A surface that mixes acidic and basic side chains with tyrosines and exposed loop backbone poses a hard chemical problem: a binder must repay each polar group it covers for the water that group loses. Our example is a site formed by helices and loops on the microcin J25-processing protein McjB C-terminal domain-containing protein from Nitrospira, and the binder is an antibody Fv.

Target sequence: MSGLVSKYVTIAQAGATILRVRWLSRRRKLPQVLAILSRAATVTVGSRTRIDDAVYYTDRWLELFPFQARGNCFPRTLALYSIARRAGYPVQFHCGVRRRGSGLDGHAWLTLNGSAFYEMNEDWKSFTVTFSYTV

Starting design: VH: QITLKESGPTLVKPTQTLTLTCTVSGFSRKYPRDNWIRQPPGKALEWLGVIYQSGSKEYNAAFMSRLTITKDNSKNQVVLTMNNMDPVDTATYYCARSYLSGGSGGFIYWGQGTLVTVSS VL: DIQMTQSPSSLSASVGDRVTITCKASQDIDGALAWYQQKPGKAPKLLIYDADNRHTGVPDRFSGSGYGTDFTFTISSLQPEDIATYFCQQHDEYPFTFGQGTKLEIK

Every effect here comes from comparing predicted interfaces, so structures and outcomes alike are computed rather than measured. Binder residues are marked HC (heavy chain) or LC (light chain) and numbered sequentially along each chain; unmarked residues belong to the target.

At the start, HC Leu100 lies against Asp52, Val55, Tyr56 and Tyr118. HC Arg33 and HC Lys30 form salt bridges with Asp52 and Glu63 respectively, CDR-H2 follows the target loop around Glu119, and the light chain meets the stretch from Ser47 to Arg50.

## Trial 1: HC G105H

With HC G105H, the binder is predicted to bind the target more tightly than the starting design does. The glycine, in CDR-H3, has no lasting contact, whereas histidine rests against Thr49 and hydrogen-bonds to Asp53. These additions apparently outweigh the loss of a backbone hydrogen bond from HC Gly102 to Tyr57. The variant becomes the running best.

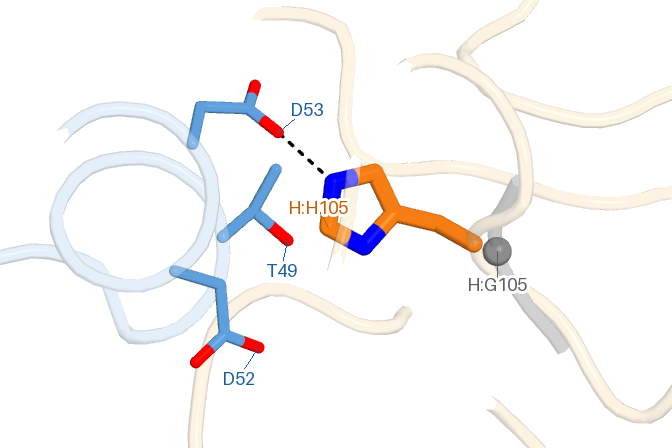
HC G105H beside Thr49, Asp52 and Asp53, with the old side chain in gray, the new one in orange and target residues in blue. In every panel, a dashed line is a polar contact in that particular model; the description keeps to bonds found in a majority of the models.

## Trial 2: HC L100W and S101K

Together, HC L100W and S101K make predicted binding worse. Tryptophan keeps the leucine's packing partners except Tyr56 and adds a hydrogen bond to the Asp52 backbone. Lysine takes up Tyr56, which the serine only grazes. In CDR-H1, however, HC Lys30 loses its salt bridge to Glu63 and HC Tyr31 its hydrogen bond to Asp59, so the bulkier pair may unsettle the neighboring loop. Neither mutation is kept.

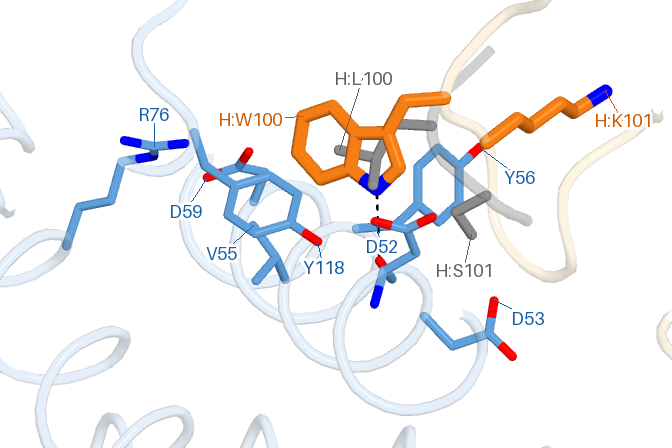
HC L100W and S101K with Asp52, Val55, Tyr56, Asp59 and Tyr118.

## Trial 3: HC S54T

The HC S54T variant's engagement with the target is expected to fade sharply. The serine, in CDR-H2, sits against Glu119; with threonine, no reliable arrangement of the complex emerges. A methyl branch so near the backbone may fit poorly here, but there are no new contacts to confirm this. Serine stays.

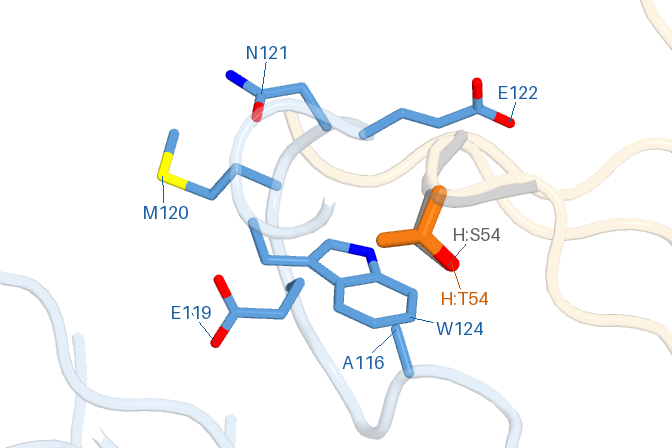
HC S54T and the target loop around Glu119, Met120 and Trp124.

## Trial 4: HC L100N and G102V

After HC L100N and G102V, the modelled binder holds the target far more loosely than the running best does. The complex cannot be placed with confidence, so we can reason only from the old contacts. Asparagine puts a polar amide where leucine covers Val55, Tyr56 and Tyr118, and valine restricts a flexible glycine position that skims Asp53, Tyr56 and Tyr57. Either could be costly, and both are dropped.

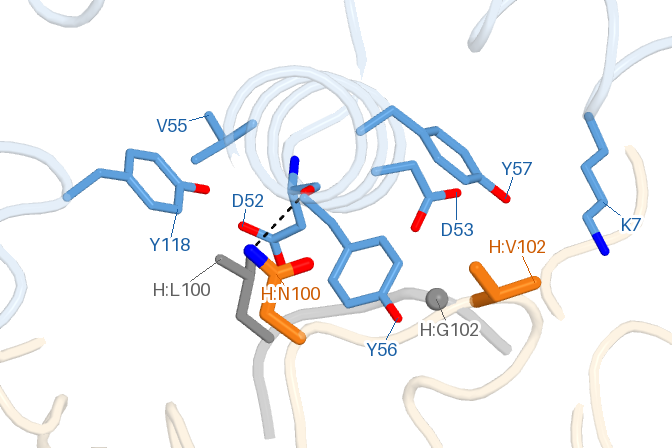
HC L100N and G102V with Asp53, Val55, Tyr56, Tyr57 and Tyr118.

## Trial 5: HC S56N

If HC S56N is built in, the target is predicted to find the binder a looser partner. This CDR-H2 serine hydrogen-bonds to the Ala116 backbone, while asparagine bonds to Ser115 instead. The exchange seems a poor one, even though LC His91 gains packing against Thr49. Hydrogen bonds depend on distance and angle, so one need not be worth another. The running best is unchanged.

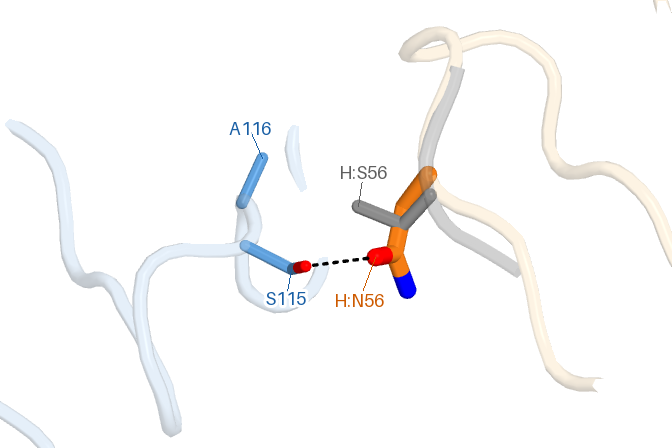
HC S56N next to Ser115 and Ala116.

## Trial 6: LC A32Y and H91A

When LC A32Y and H91A enter the running best, computed binding improves. In CDR-L1, alanine touches only Thr49, while tyrosine also lies against Arg50 and hydrogen-bonds to Asp53. In CDR-L3, removing the histidine costs a side-chain hydrogen bond to Thr49 but preserves the backbone one.

Elsewhere, Arg48 gains a hydrogen bond from HC Tyr52 and a salt bridge with HC Glu58, while the CDR-H1 links to Asp59 and Glu63 lapse. The smaller residue may make room for the larger, though their effects cannot be separated. Both are carried forward.

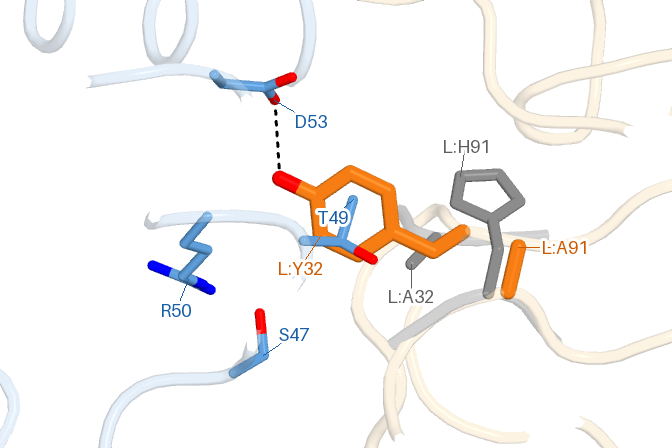
LC A32Y and H91A with Ser47, Thr49, Arg50 and Asp53.

## Trial 7: HC R33K, S56Q and H105N

With HC R33K, S56Q and H105N, the binder is predicted to bind more tightly. Lysine preserves the arginine's salt bridge to Asp52. Where serine bonds only to the Ala116 backbone, glutamine hydrogen-bonds to the backbones of Leu112, Ser115 and Ala116 and nestles against these residues and Phe117. Asparagine gives up the histidine's contacts with Thr49 and Asp53, and CDR-H1 regains Asp59 and Glu63.

Glutamine is a methylene longer than the asparagine of trial 5, which plausibly lets its amide reach further along the target loop. Still, the gain belongs to the three mutations together, and all join the running best.

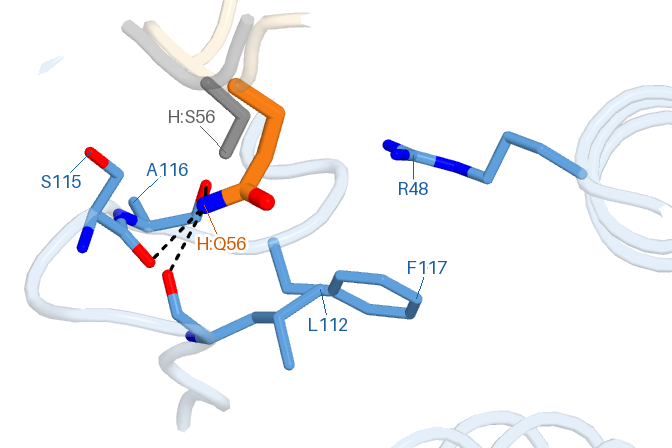
HC S56Q with Leu112, Ser115, Ala116 and Phe117, the old binder superimposed on the new pose.

## Trial 8: HC S54F

HC S54F makes the modelled binding worse. In the running best, the serine hydrogen-bonds to the backbones of Ala116 and Tyr118 and fits closely against them and Glu119. Phenylalanine has no hydroxyl and lies further along, on Met120, Asn121 and Glu122, while HC Tyr31 loses Asp59. Since the smaller threonine also does badly, the likely need is serine's particular combination of shape and hydrogen bonding. The mutation is set aside.

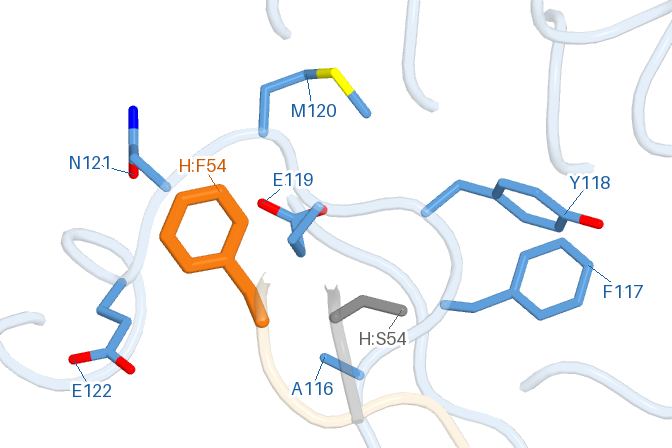
HC S54F along the target loop from Ala116 to Glu122.

## Trial 9: HC Y31N and Y52I

Engagement is expected to fall steeply in the variant carrying HC Y31N and Y52I. HC Tyr31 hydrogen-bonds to Asp59 and leans on Met120; HC Tyr52 hydrogen-bonds to Asp52 and lies against Arg48 and Tyr118. Their replacements merely brush Met120 and Glu119 respectively, and nearby HC Lys30, HC Gln53 and HC Ser54 lose polar contacts too. Neither substitute seems able to supply a broad ring with a hydroxyl at its tip. Both tyrosines stay.

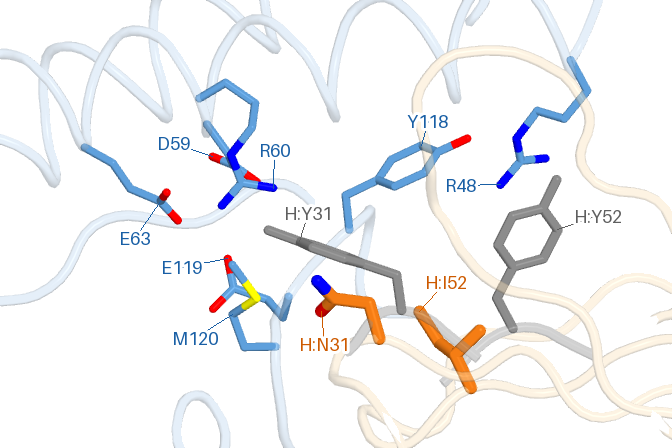
HC Y31N and Y52I with Arg48, Asp59, Tyr118, Glu119 and Met120.

## Trial 10: HC G102A, LC Y32W and Y94P

After HC G102A with LC Y32W and Y94P, the predicted hold on the target is much looser. Alanine lacks the glycine's backbone hydrogen bond to Tyr57. Tryptophan still covers Arg50 but bonds to Ser47 in place of Asp53, and proline keeps Arg48 while losing Thr49. The whole binder also shifts on the target, so blame cannot be placed on any one mutation. None is kept.

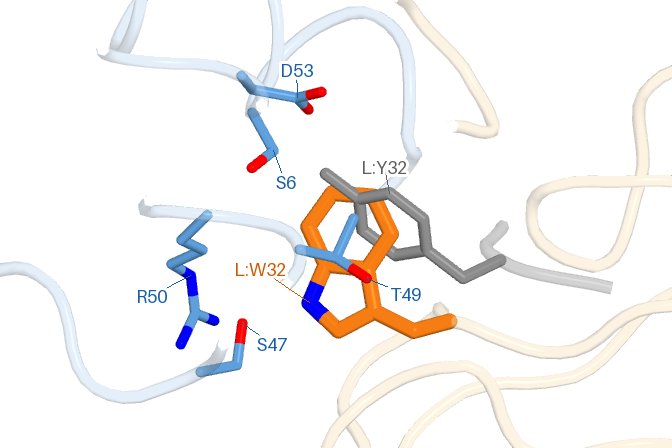
LC Y32W with Ser47, Thr49, Arg50 and Asp53.

## Trial 11: HC L100Y and S101F, LC F96V

Given HC L100Y and S101F plus LC F96V, the binder is computed to be a looser partner. Tyrosine retains Asp52 and Tyr118 but gives up the leucine's contacts with Val55 and Tyr56, while the new phenylalanine settles against Tyr56. In CDR-L3, valine appears too short to reach Thr49 as LC Phe96 does. CDR-H2 also loses contacts with Arg48 and Ala116. The running best stands.

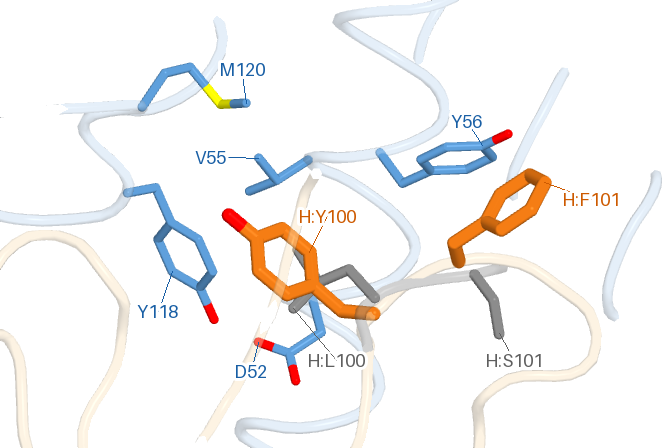
HC L100Y and S101F with Asp52, Val55, Tyr56 and Tyr118.

## Trial 12: HC S101F and LC Y32Q

When HC S101F and LC Y32Q are introduced, predicted binding declines greatly. Phenylalanine adds packing against Tyr56 and Tyr57, but glutamine trades the tyrosine's contacts with Arg50 and Asp53 for a hydrogen bond to Thr49. HC Lys30 also comes close to the like-charged Arg60, and CDR-H2 again loses contacts with Arg48 and Ala116. The extra aromatic packing apparently cannot pay for all this, and the pair is discarded.

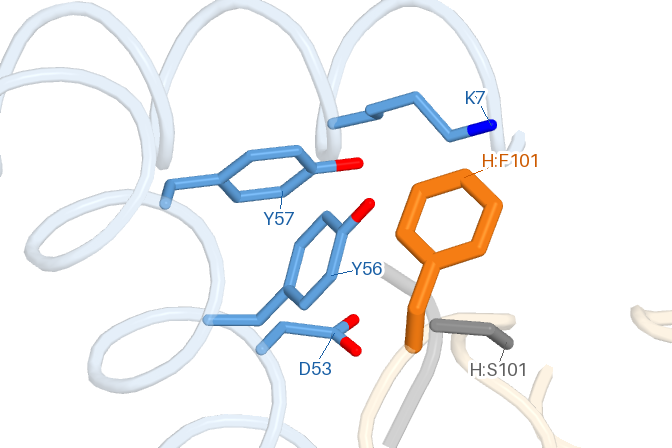
HC S101F with Lys7, Asp53, Tyr56 and Tyr57.

## Trial 13: HC L100Y and S101G

With HC L100Y and S101G, the binder is predicted to bind about as well as the running best. Tyrosine again meets only Asp52 and Tyr118, and glycine, like serine, hardly engages the target. HC Tyr31 picks up Tyr56 and Arg60, perhaps offsetting losses that include the bond from HC Gly102 to Tyr57. Tyrosine is thus tolerable beside glycine, which suggests that its companions contribute to the decline in trial 11. The running best is retained.

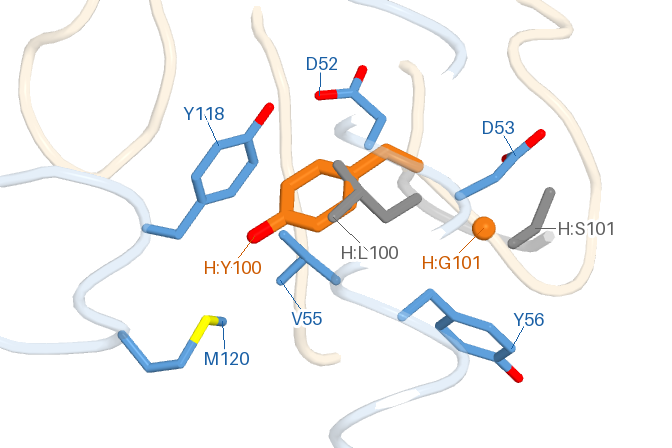
HC L100Y and S101G with Asp52, Asp53, Val55, Tyr56 and Tyr118.

## Trial 14: HC S54F and LC Y32Q

Combining HC S54F with LC Y32Q makes computed binding worse. Phenylalanine rests on Glu119, Met120 and Glu122 without the serine's hydrogen bonds to the target backbone. Glutamine loses Arg50 and Asp53 and this time finds no stable partner. Both positions appear to give up well-placed polar contacts, and neither mutation is adopted.

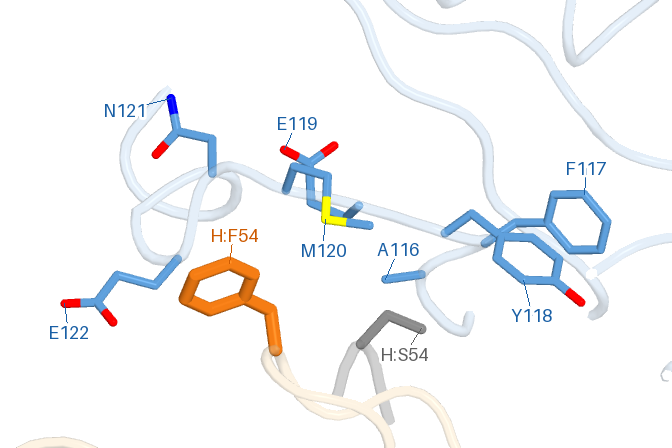
HC S54F with Ala116, Tyr118, Glu119, Met120 and Glu122.

## Trial 15: HC Q56H and LC E93Q

The variant with HC Q56H and LC E93Q is expected to engage the target far more weakly. Histidine touches Phe117 and Tyr118 and bonds to the Tyr118 backbone, but the network with Leu112, Ser115 and Ala116 is gone. LC Gln93 hydrogen-bonds to Tyr89 and the Gly46 backbone, where glutamate makes only glancing contact with Ser47 and Thr49. The binder moves, and CDR-H1 loses Asp59 and Glu63, so the new bonds may come at the expense of the overall fit. Both mutations are dropped.

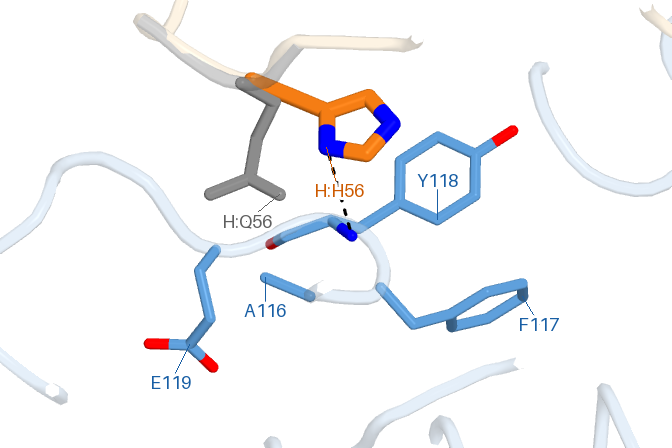
HC Q56H with Ala116, Phe117, Tyr118 and Glu119, the old binder superimposed on the new pose.

## What the target wants

The best design overall is that of trial 7, predicted to bind far better than the start. It differs from the start by HC R33K, S56Q and G105N and LC A32Y and H91A.

Final design: VH: QITLKESGPTLVKPTQTLTLTCTVSGFSRKYPKDNWIRQPPGKALEWLGVIYQSGQKEYNAAFMSRLTITKDNSKNQVVLTMNNMDPVDTATYYCARSYLSGGSNGFIYWGQGTLVTVSS VL: DIQMTQSPSSLSASVGDRVTITCKASQDIDGYLAWYQQKPGKAPKLLIYDADNRHTGVPDRFSGSGYGTDFTFTISSLQPEDIATYFCQQADEYPFTFGQGTKLEIK

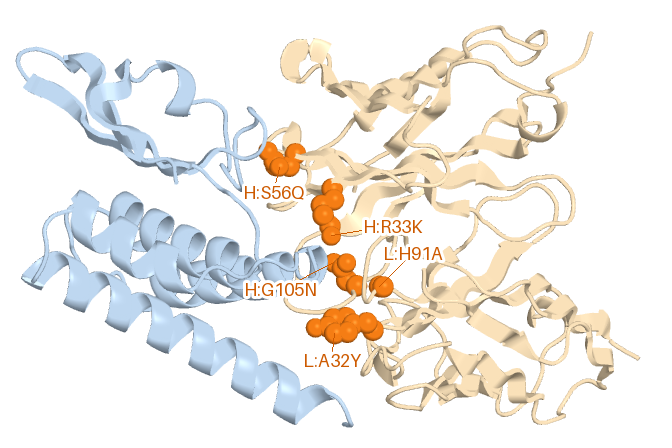
The whole final complex, with the target in pale blue, the binder in pale orange and side chains that differ from the start as orange spheres.

Along the target loop from Leu112 to Met120, the predictions favor polar side chains that fit the exposed backbone: a small, unbranched serine at HC 54 and a long, flexible glutamine at HC 56. Around the helix, they favor tyrosines that both pack and hydrogen-bond to an aspartate, with HC 31 facing Asp59, HC 52 facing Asp52 and LC 32 facing Asp53, although this evidence comes from combined mutations.

The favored design also keeps positive charges at HC 30 and HC 33 for Glu63 and Asp52, acids at HC 58, LC 50 and LC 92 for Arg48, Lys7 and Arg50, and aromatic rings at LC 94 and LC 96 against Thr49. Leucine suits HC 100, with tyrosine an even alternative when glycine follows it. Histidine at HC 105 helps on its own, yet the best design does without its contacts.

The predictions argue against threonine or phenylalanine at HC 54 and asparagine at HC 56. Less directly, they discourage histidine at HC 56, bulk at HC 101 and replacing HC Gly102. Above all, they favor judging a new contact together with what the rest of the interface gives up for it.